Interviewer: The target is adenosylmethionine decarboxylase from Comamonadaceae, an enzyme of polyamine synthesis. The site is a strand near the end of its chain, with neighboring loops.

The target sequence is: MKGLHLTADLYQCRCEAAWLTDAQKLGAWVAAAVEATGLQVVNRLFHTFPGTDKGPGGVTATVLLAESHVCLHTWPEQKAVTCDVYVCNFGGDHTVKARNLMLALVERFQPEWTEQRSLDRGEED

The starting minibinder, 85 residues long, is: GITVSDSFGNLTFKLDDDNGTLTVTDNDNTVTIPLDRLIRRSRSPRRETRRIVWRDGLSVEATRDSKGNVTFEVSDKDSSLTIDV

Predicted starting complex, target first:
């Protein structure tokens, strides 16, 4: 099995706060963004943590794809997001879809800067 | 230690192995990045790319291929500079 694992850490996000604190708003958008790339959503789970004296809670999210996933975590108090897109490639075109999805995710949060990684995964050594 | 520097257009770059940093200047803006943010010390036969991207389009990328060769790419919206190490 061969795959591509993309990660991004987004810092100093300039997006509206709701994108970091509202699980329903973010979840609906992420699912639509996944579908727009041509990836198939199988299931999803989004959760907003309760707030603290440091501020509103963040969102943790998973979108399951046919043989893959998308995960996100937001930290509203830091204006930061961590996310990853993993796809298994049996036909080759999932790589482009995964990269396009990551671009859309990064654009949504409007970070001042990001740290991004790309790693080949699987047994084809 | 190794120190390598180069420039193209408005981009300048200095790789300083002794201090473990990469410094990039784009016009008047300068950033210094610890190399361990761009290059992992652990060995892997898998290709791995790490990239830092800023809002203004400045990008610093390091790719290690399956043979252990490292390539840096520094770019802005107008120019790019590639360094093979």
């Amino acid at each position: 099995m061969k795959g591509l694992h993309l990660t991004a850490d987004l810092y100093q996000c300039r997006c509206e706060a709701a994108w970091l604190t509202d699980a329903q708003k973010l979840g609906a958008w992420v699912a639509a963004a996944v579908e727009a790339t041509g990836l198939q959503v199988v299931n999803r789970l989004f959760h907003t943590f309760p707030g603290t004296d440091k501020g509103p809670g963040g969102v943790t999210a998973t979108v399951l794809l046919a043989e893959s996933h998308v995960c996100l975590h937001t930290w509203p108090e830091q204006k930061a997001v961590t996310c990853d897109v993993y796809v298994c490639n049996f036909g080759g075109d999932h790589t482009v879809k995964a990269r396009n999805l990551m671009l859309a995710l990064v654009e949504r949060f409007q970070p001042e800067w990001t740290e991004q990684r790309s790693l080949d995964r699987g047994e084809e050594d | 230690g190794i120190t390598v520097s180069d420039s193209f257009g408005n981009l300048t770059f200095k790789l300083d192995d002794d201090n473990g940093t990469l410094t990039v200047t784009d016009n008047d803006n300068t950033v210094t990045i610890p190399l361990d943010r761009l290059i992992r010390r652990s060995r892997s036969p898998r290709r791995e790319t790490r990239r830092i991207v800023w809002r203004d389009g400045l990008s610093v990328e390091a790719t290690r291929d399956s043979k252990g060769n490292v390539t840096f790419e520094v770019s802005d919206k107008d120019s790019s500079l590639t360094i093979d190490v």

How do they meet?

Designer: Every structure and outcome here comes from computation, and none from measurement. The binder's fifth strand pairs with the target strand: binder Thr49, Arg51 and Val53 form backbone hydrogen bonds with target Ser118, Gln116 and Thr114. Binder Ile52 and Trp54 rest against target Trp113, while Arg37 and Arg55, in binder loops, form salt bridges with target Glu115 and Glu112, respectively.

Interviewer: The first step mutates the binder's Ile52 to Phe and Trp54 to His. What happens?

Designer: The pair is predicted to be severely damaging. The binder can no longer be placed with confidence, so there are no new contacts to read. A bulkier residue at 52 and a smaller, more polar ring at 54 may fit target Trp113 poorly, but either could be responsible.

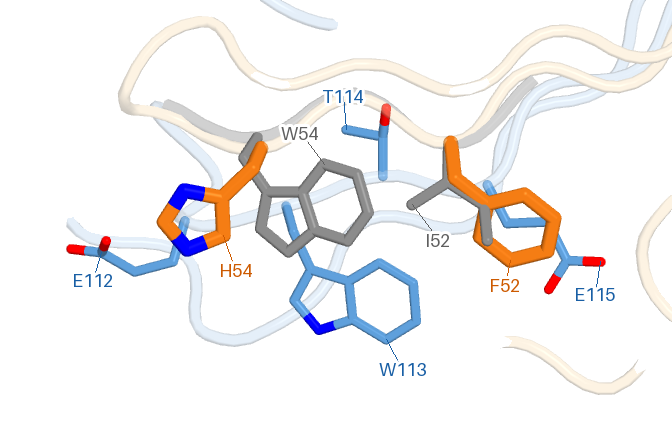
Ile52 to Phe and Trp54 to His near target Glu112 through Glu115, with old side chains gray, new ones orange and target residues blue. These views use one predicted model apiece and draw its polar contacts as dashes; a bond that most other predictions lack is treated as absent in the text.

Interviewer: What about Glu48 to Gln with Arg55 to Gln?

Designer: That underperforms the starting design in silico. Gln48 still lies against target Leu119, and Gln55 keeps the backbone hydrogen bond to target Glu112. Neutral glutamine, however, gives up the salt bridge to Glu112, and the packing against target Arg14 goes too, which may explain the decline.

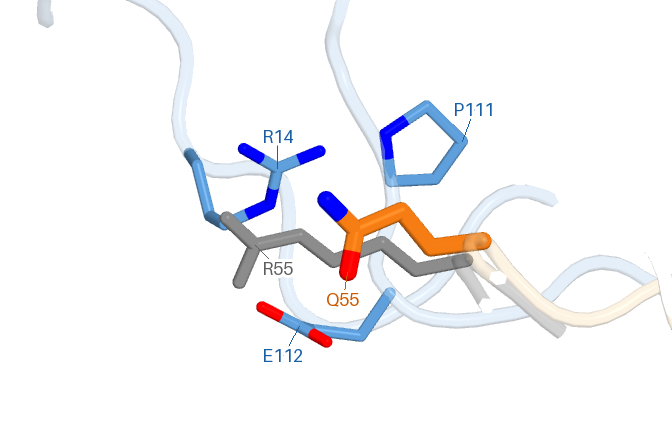
Arg55 to Gln, with target Arg14, Pro111 and Glu112.

Interviewer: And Arg46 to Lys with Arg51 to Ser?

Designer: These are predicted to stabilize the complex, so this design becomes the reference, the best so far and the base for further mutations. In its loop, Arg46 only grazes the target, whereas Lys46 lies against target Gly122 and hydrogen bonds to its backbone. Ser51 loses a side-chain hydrogen bond to target Gln116 but preserves the backbone pairing. The new loop contact may help, though the two mutations cannot be separated.

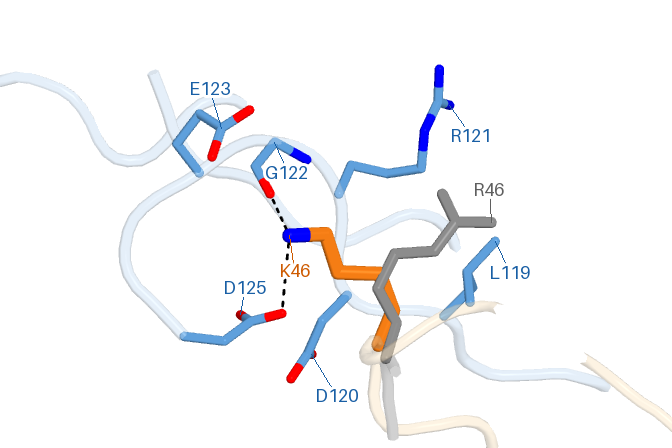
Arg46 to Lys, with target Leu119 through Glu123 and Asp125.

Interviewer: How do Pro45 to Arg and Ile83 to Val fare?

Designer: They are predicted to be advantageous, and both join the reference. Position 45 is in a loop and 83 is in the eighth strand. Neither holds a lasting contact with the target before or after, so their contacts do not explain the gain.

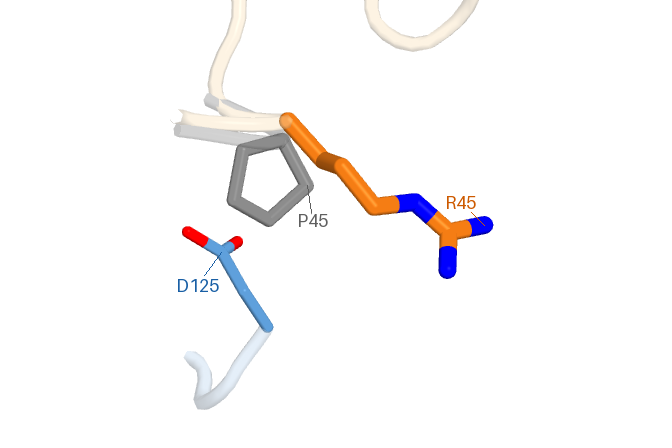
Pro45 to Arg, with target Asp125.

Interviewer: Next come Lys46 to Tyr and Thr49 to Trp.

Designer: By the model, this variant is far less likely to bind, and no reliable arrangement emerges. In the reference, Lys46 lies along target Asp120, Arg121 and Gly122, and Thr49 pairs with target Ser118. Large aromatic side chains might crowd this end of the paired strands.

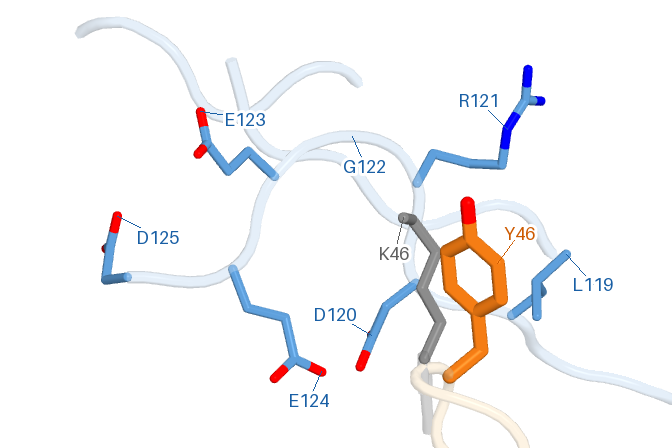
Lys46 to Tyr, with target Leu119 through Asp125.

Interviewer: What do Arg43 to Tyr and Arg47 to Tyr do?

Designer: Together they are predicted to be harmful. Both sit in a loop, where position 43 has no stable target contact with either side chain and 47 keeps its backbone hydrogen bond to target Asp120. The contacts offer no cause, although losing positive charge near the target's acidic tail could matter.

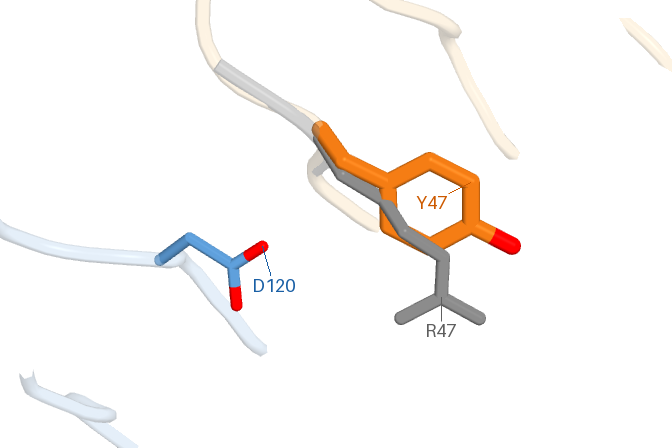
Arg47 to Tyr, with target Asp120.

Interviewer: And Arg37 to Asn with Arg55 to Val?

Designer: This step is predicted to destabilize the complex greatly. Asn37 loses the packing and salt bridge that arginine makes with target Glu115. Val55 still touches target Glu112 and bonds to its backbone, but cannot pair with its charge. Removing both salt bridges at once is a plausible cause.

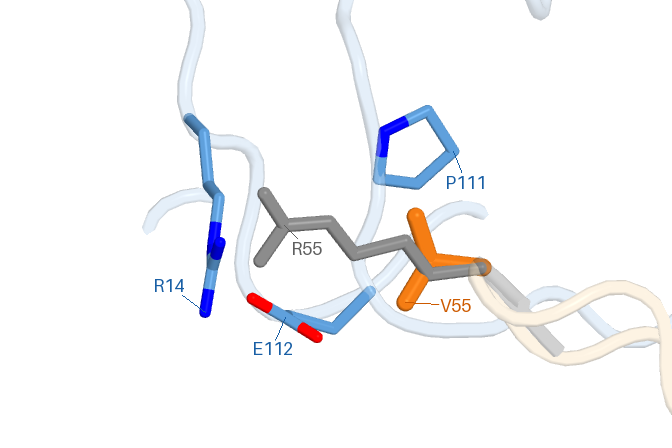
Arg55 to Val, with target Arg14, Pro111 and Glu112.

Interviewer: What follows from Arg50 to His and Arg55 to Met?

Designer: The variant underperforms the reference in silico. His50, on the pairing strand, removes a close approach of like charges with target Arg117, still packs there, and adds a hydrogen bond to target Glu115. Met55 retains the packing against target Arg14 and Glu112 but loses the salt bridge. That loss may outweigh the apparent gains at 50.

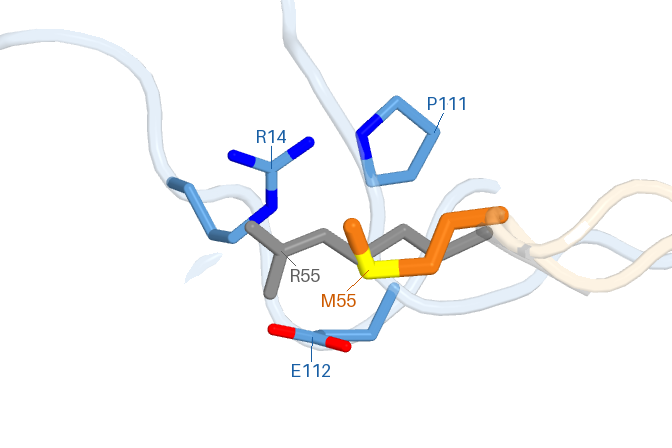
Arg55 to Met, with target Arg14, Pro111 and Glu112.

Interviewer: How about Ser44 to Gln with Glu48 to Ala?

Designer: They are predicted to be very damaging. Loop position 44 has no persistent target contact either way. Glu48 rests on target Leu119, whereas the short alanine only brushes it and Ser118. Binder Thr49 gains hydrogen bonds to target Ser118, and binder Arg50 a salt bridge to target Glu115, yet these do not rescue the design. The lost packing may matter more.

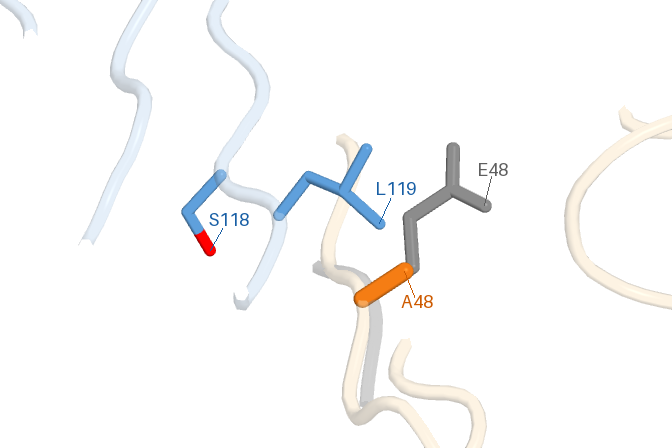
Glu48 to Ala, with target Ser118 and Leu119.

Interviewer: Arg47 to Tyr appears again, now with Trp54 to Phe. What is the result?

Designer: It underperforms by a wide margin in silico. Tyr47 maintains the backbone bond to target Asp120, and Phe54 still meets target Trp113, so the contacts leave the drop unexplained. The smaller ring may cover Trp113 less well, but Tyr47 also features in an earlier losing pair and may share the blame.

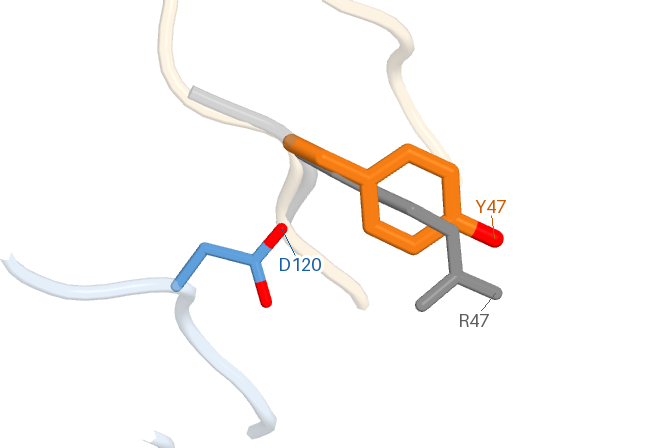
Arg47 to Tyr, with target Asp120.

Interviewer: What of Arg37 to Tyr and Ile52 to Thr?

Designer: The model makes this design much less likely to bind. Tyr37 gives up the salt bridge to target Glu115, and binder Lys46 slips off target Asp120. Thr52, like Ile52 in the current reference, only skims target Trp113 through Glu115. The lost charge pair is the most visible suspect.

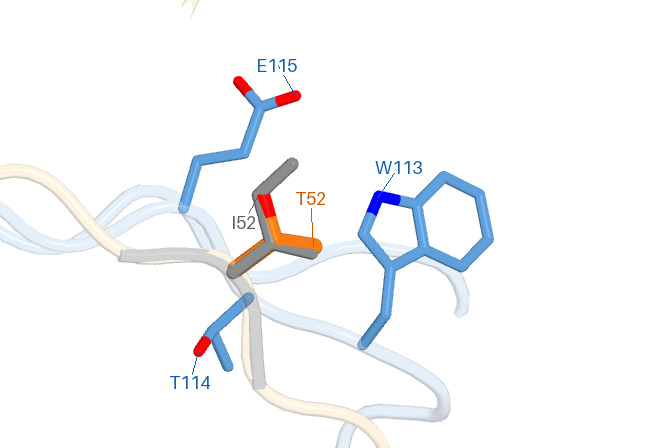
Ile52 to Thr, with target Trp113, Thr114 and Glu115.

Interviewer: And Arg45 to Pro, a reversion, with Ile52 to Val?

Designer: That combination is predicted to be very harmful. Val52 does pack against target Trp113, and position 45 still has no regular partner, but binder Lys46 again loses target Asp120. Proline might restrict the loop, although that same loss occurs without it in the previous step, so the cause is uncertain.

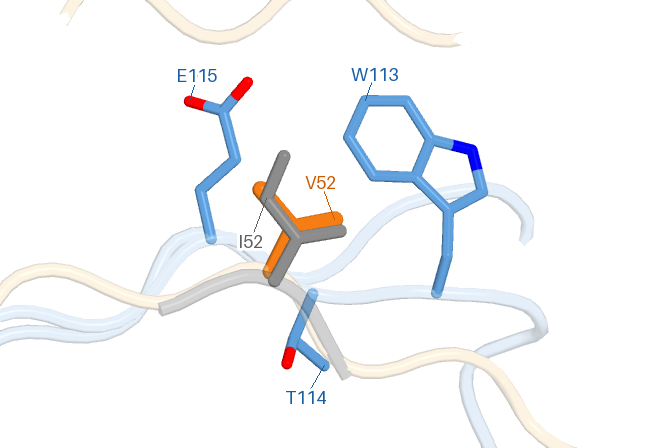
Ile52 to Val, with target Trp113, Thr114 and Glu115.

Interviewer: What happens with Thr12 to Val and Ile52 to Gln?

Designer: This design outperforms the reference in silico and replaces it. Position 12, in the second strand, makes no sustained target contact in either form. Where isoleucine makes only glancing contact, Gln52 packs against target Trp113 and hydrogen bonds to target Glu115. Its methylene groups and amide tip seem suited to a ring beside a carboxylate, though a contribution from Val12 cannot be excluded.

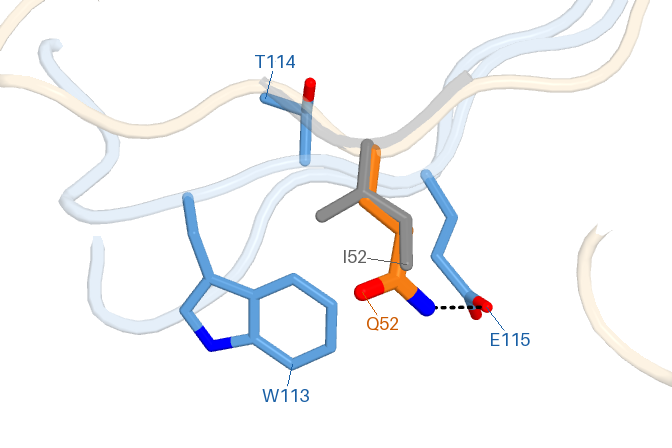
Ile52 to Gln, with target Trp113, Thr114 and Glu115.

Interviewer: Then Glu48 to Asp with Arg55 to Leu?

Designer: These are predicted to destabilize the complex severely, leaving no trustworthy placement of the binder. In the new reference, Glu48 forms a salt bridge with target Arg117 as well as touching Leu119. Aspartate keeps the charge but may lack the reach, and leucine cannot replace the salt bridge from Arg55 to target Glu112.

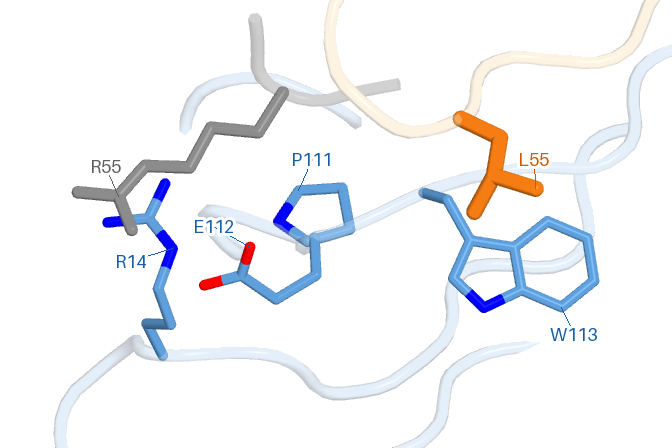
Arg55 to Leu, with the variant laid onto the reference's pose beside target Arg14, Pro111, Glu112 and Trp113.

Interviewer: How do Glu48 to Gln and Arg55 to Lys compare with the reference?

Designer: They make binding less likely, by the model. Lys55 preserves the salt bridge to target Glu112 but no longer packs against target Arg14. Gln48 stays on target Leu119 and loses the salt bridge to target Arg117, which now has the like charge of binder Arg37 nearby. Either mutation could account for the decline, so lysine's own effect is unresolved.

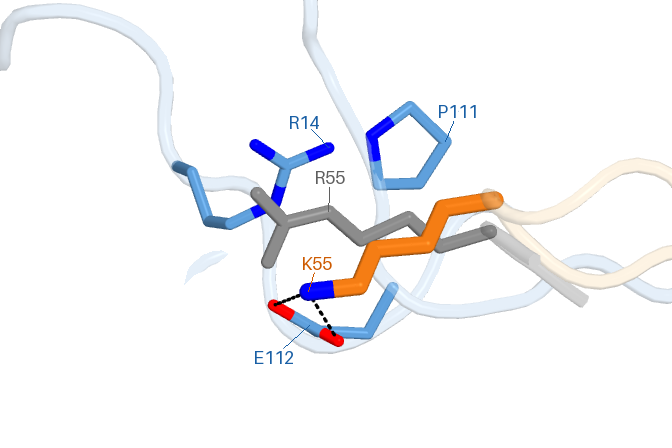
Arg55 to Lys, with target Arg14, Pro111 and Glu112.

Interviewer: And Arg37 to Leu with Arg55 to His?

Designer: The pair is predicted to be highly damaging. Leu37 loses hold of target Glu115, and His55 offers target Glu112 a hydrogen bond in place of a salt bridge. Binder Lys46 gains packing and a salt bridge with target Glu124, apparently too little to compensate.

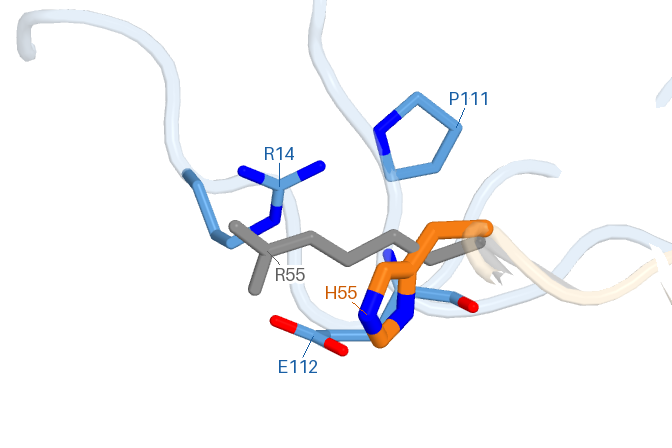
Arg55 to His, with target Arg14, Pro111 and Glu112.

Interviewer: Which design is best overall?

Designer: The one carrying Thr12 to Val, Pro45 to Arg, Arg46 to Lys, Arg51 to Ser, Ile52 to Gln and Ile83 to Val. It far outperforms the start in silico, and its interface is predicted with confidence.

Its sequence is: GITVSDSFGNLVFKLDDDNGTLTVTDNDNTVTIPLDRLIRRSRSRKRETRSQVWRDGLSVEATRDSKGNVTFEVSDKDSSLTVDV

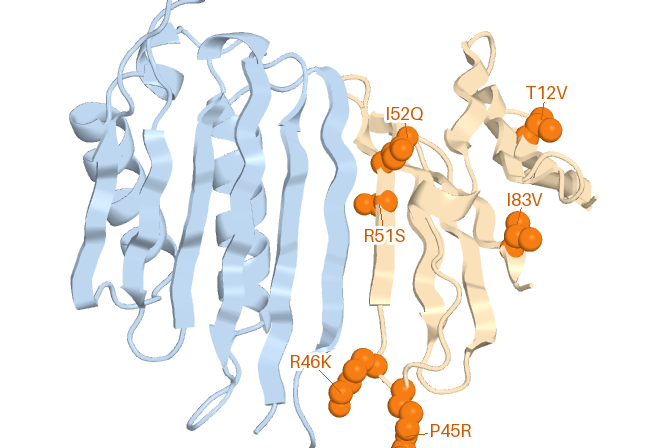
The whole final complex, with the target pale blue, the binder pale orange and side chains that differ from the start as orange spheres.

Interviewer: So what does this target want from a binder?

Designer: The predictions favor an extended backbone pairing, with binder positions 47, 49, 51, 53 and 55 hydrogen bonded to target Asp120, Ser118, Gln116, Thr114 and Glu112. Around it, they favor long, complementary charged side chains: Arg37 for target Glu115, Arg55 for target Glu112, and Glu48 for target Arg117, with enough reach to pack against Leu119. Target Trp113 is best served by Trp54 alongside Gln52, whose amide also reaches Glu115. Lys46 suits the target loop around Gly122, and a small serine suffices at 51.

They disfavor variants that remove those salt bridges, shorten 48, shrink the ring at 54, or put aromatic residues at 46, 47, 49 or 52, and extra contacts elsewhere do not reliably make up for such changes. Because the mutations come in pairs, each preference is an inference, best supported at 37, 48 and 55, where every variant with a replacement underperforms in silico.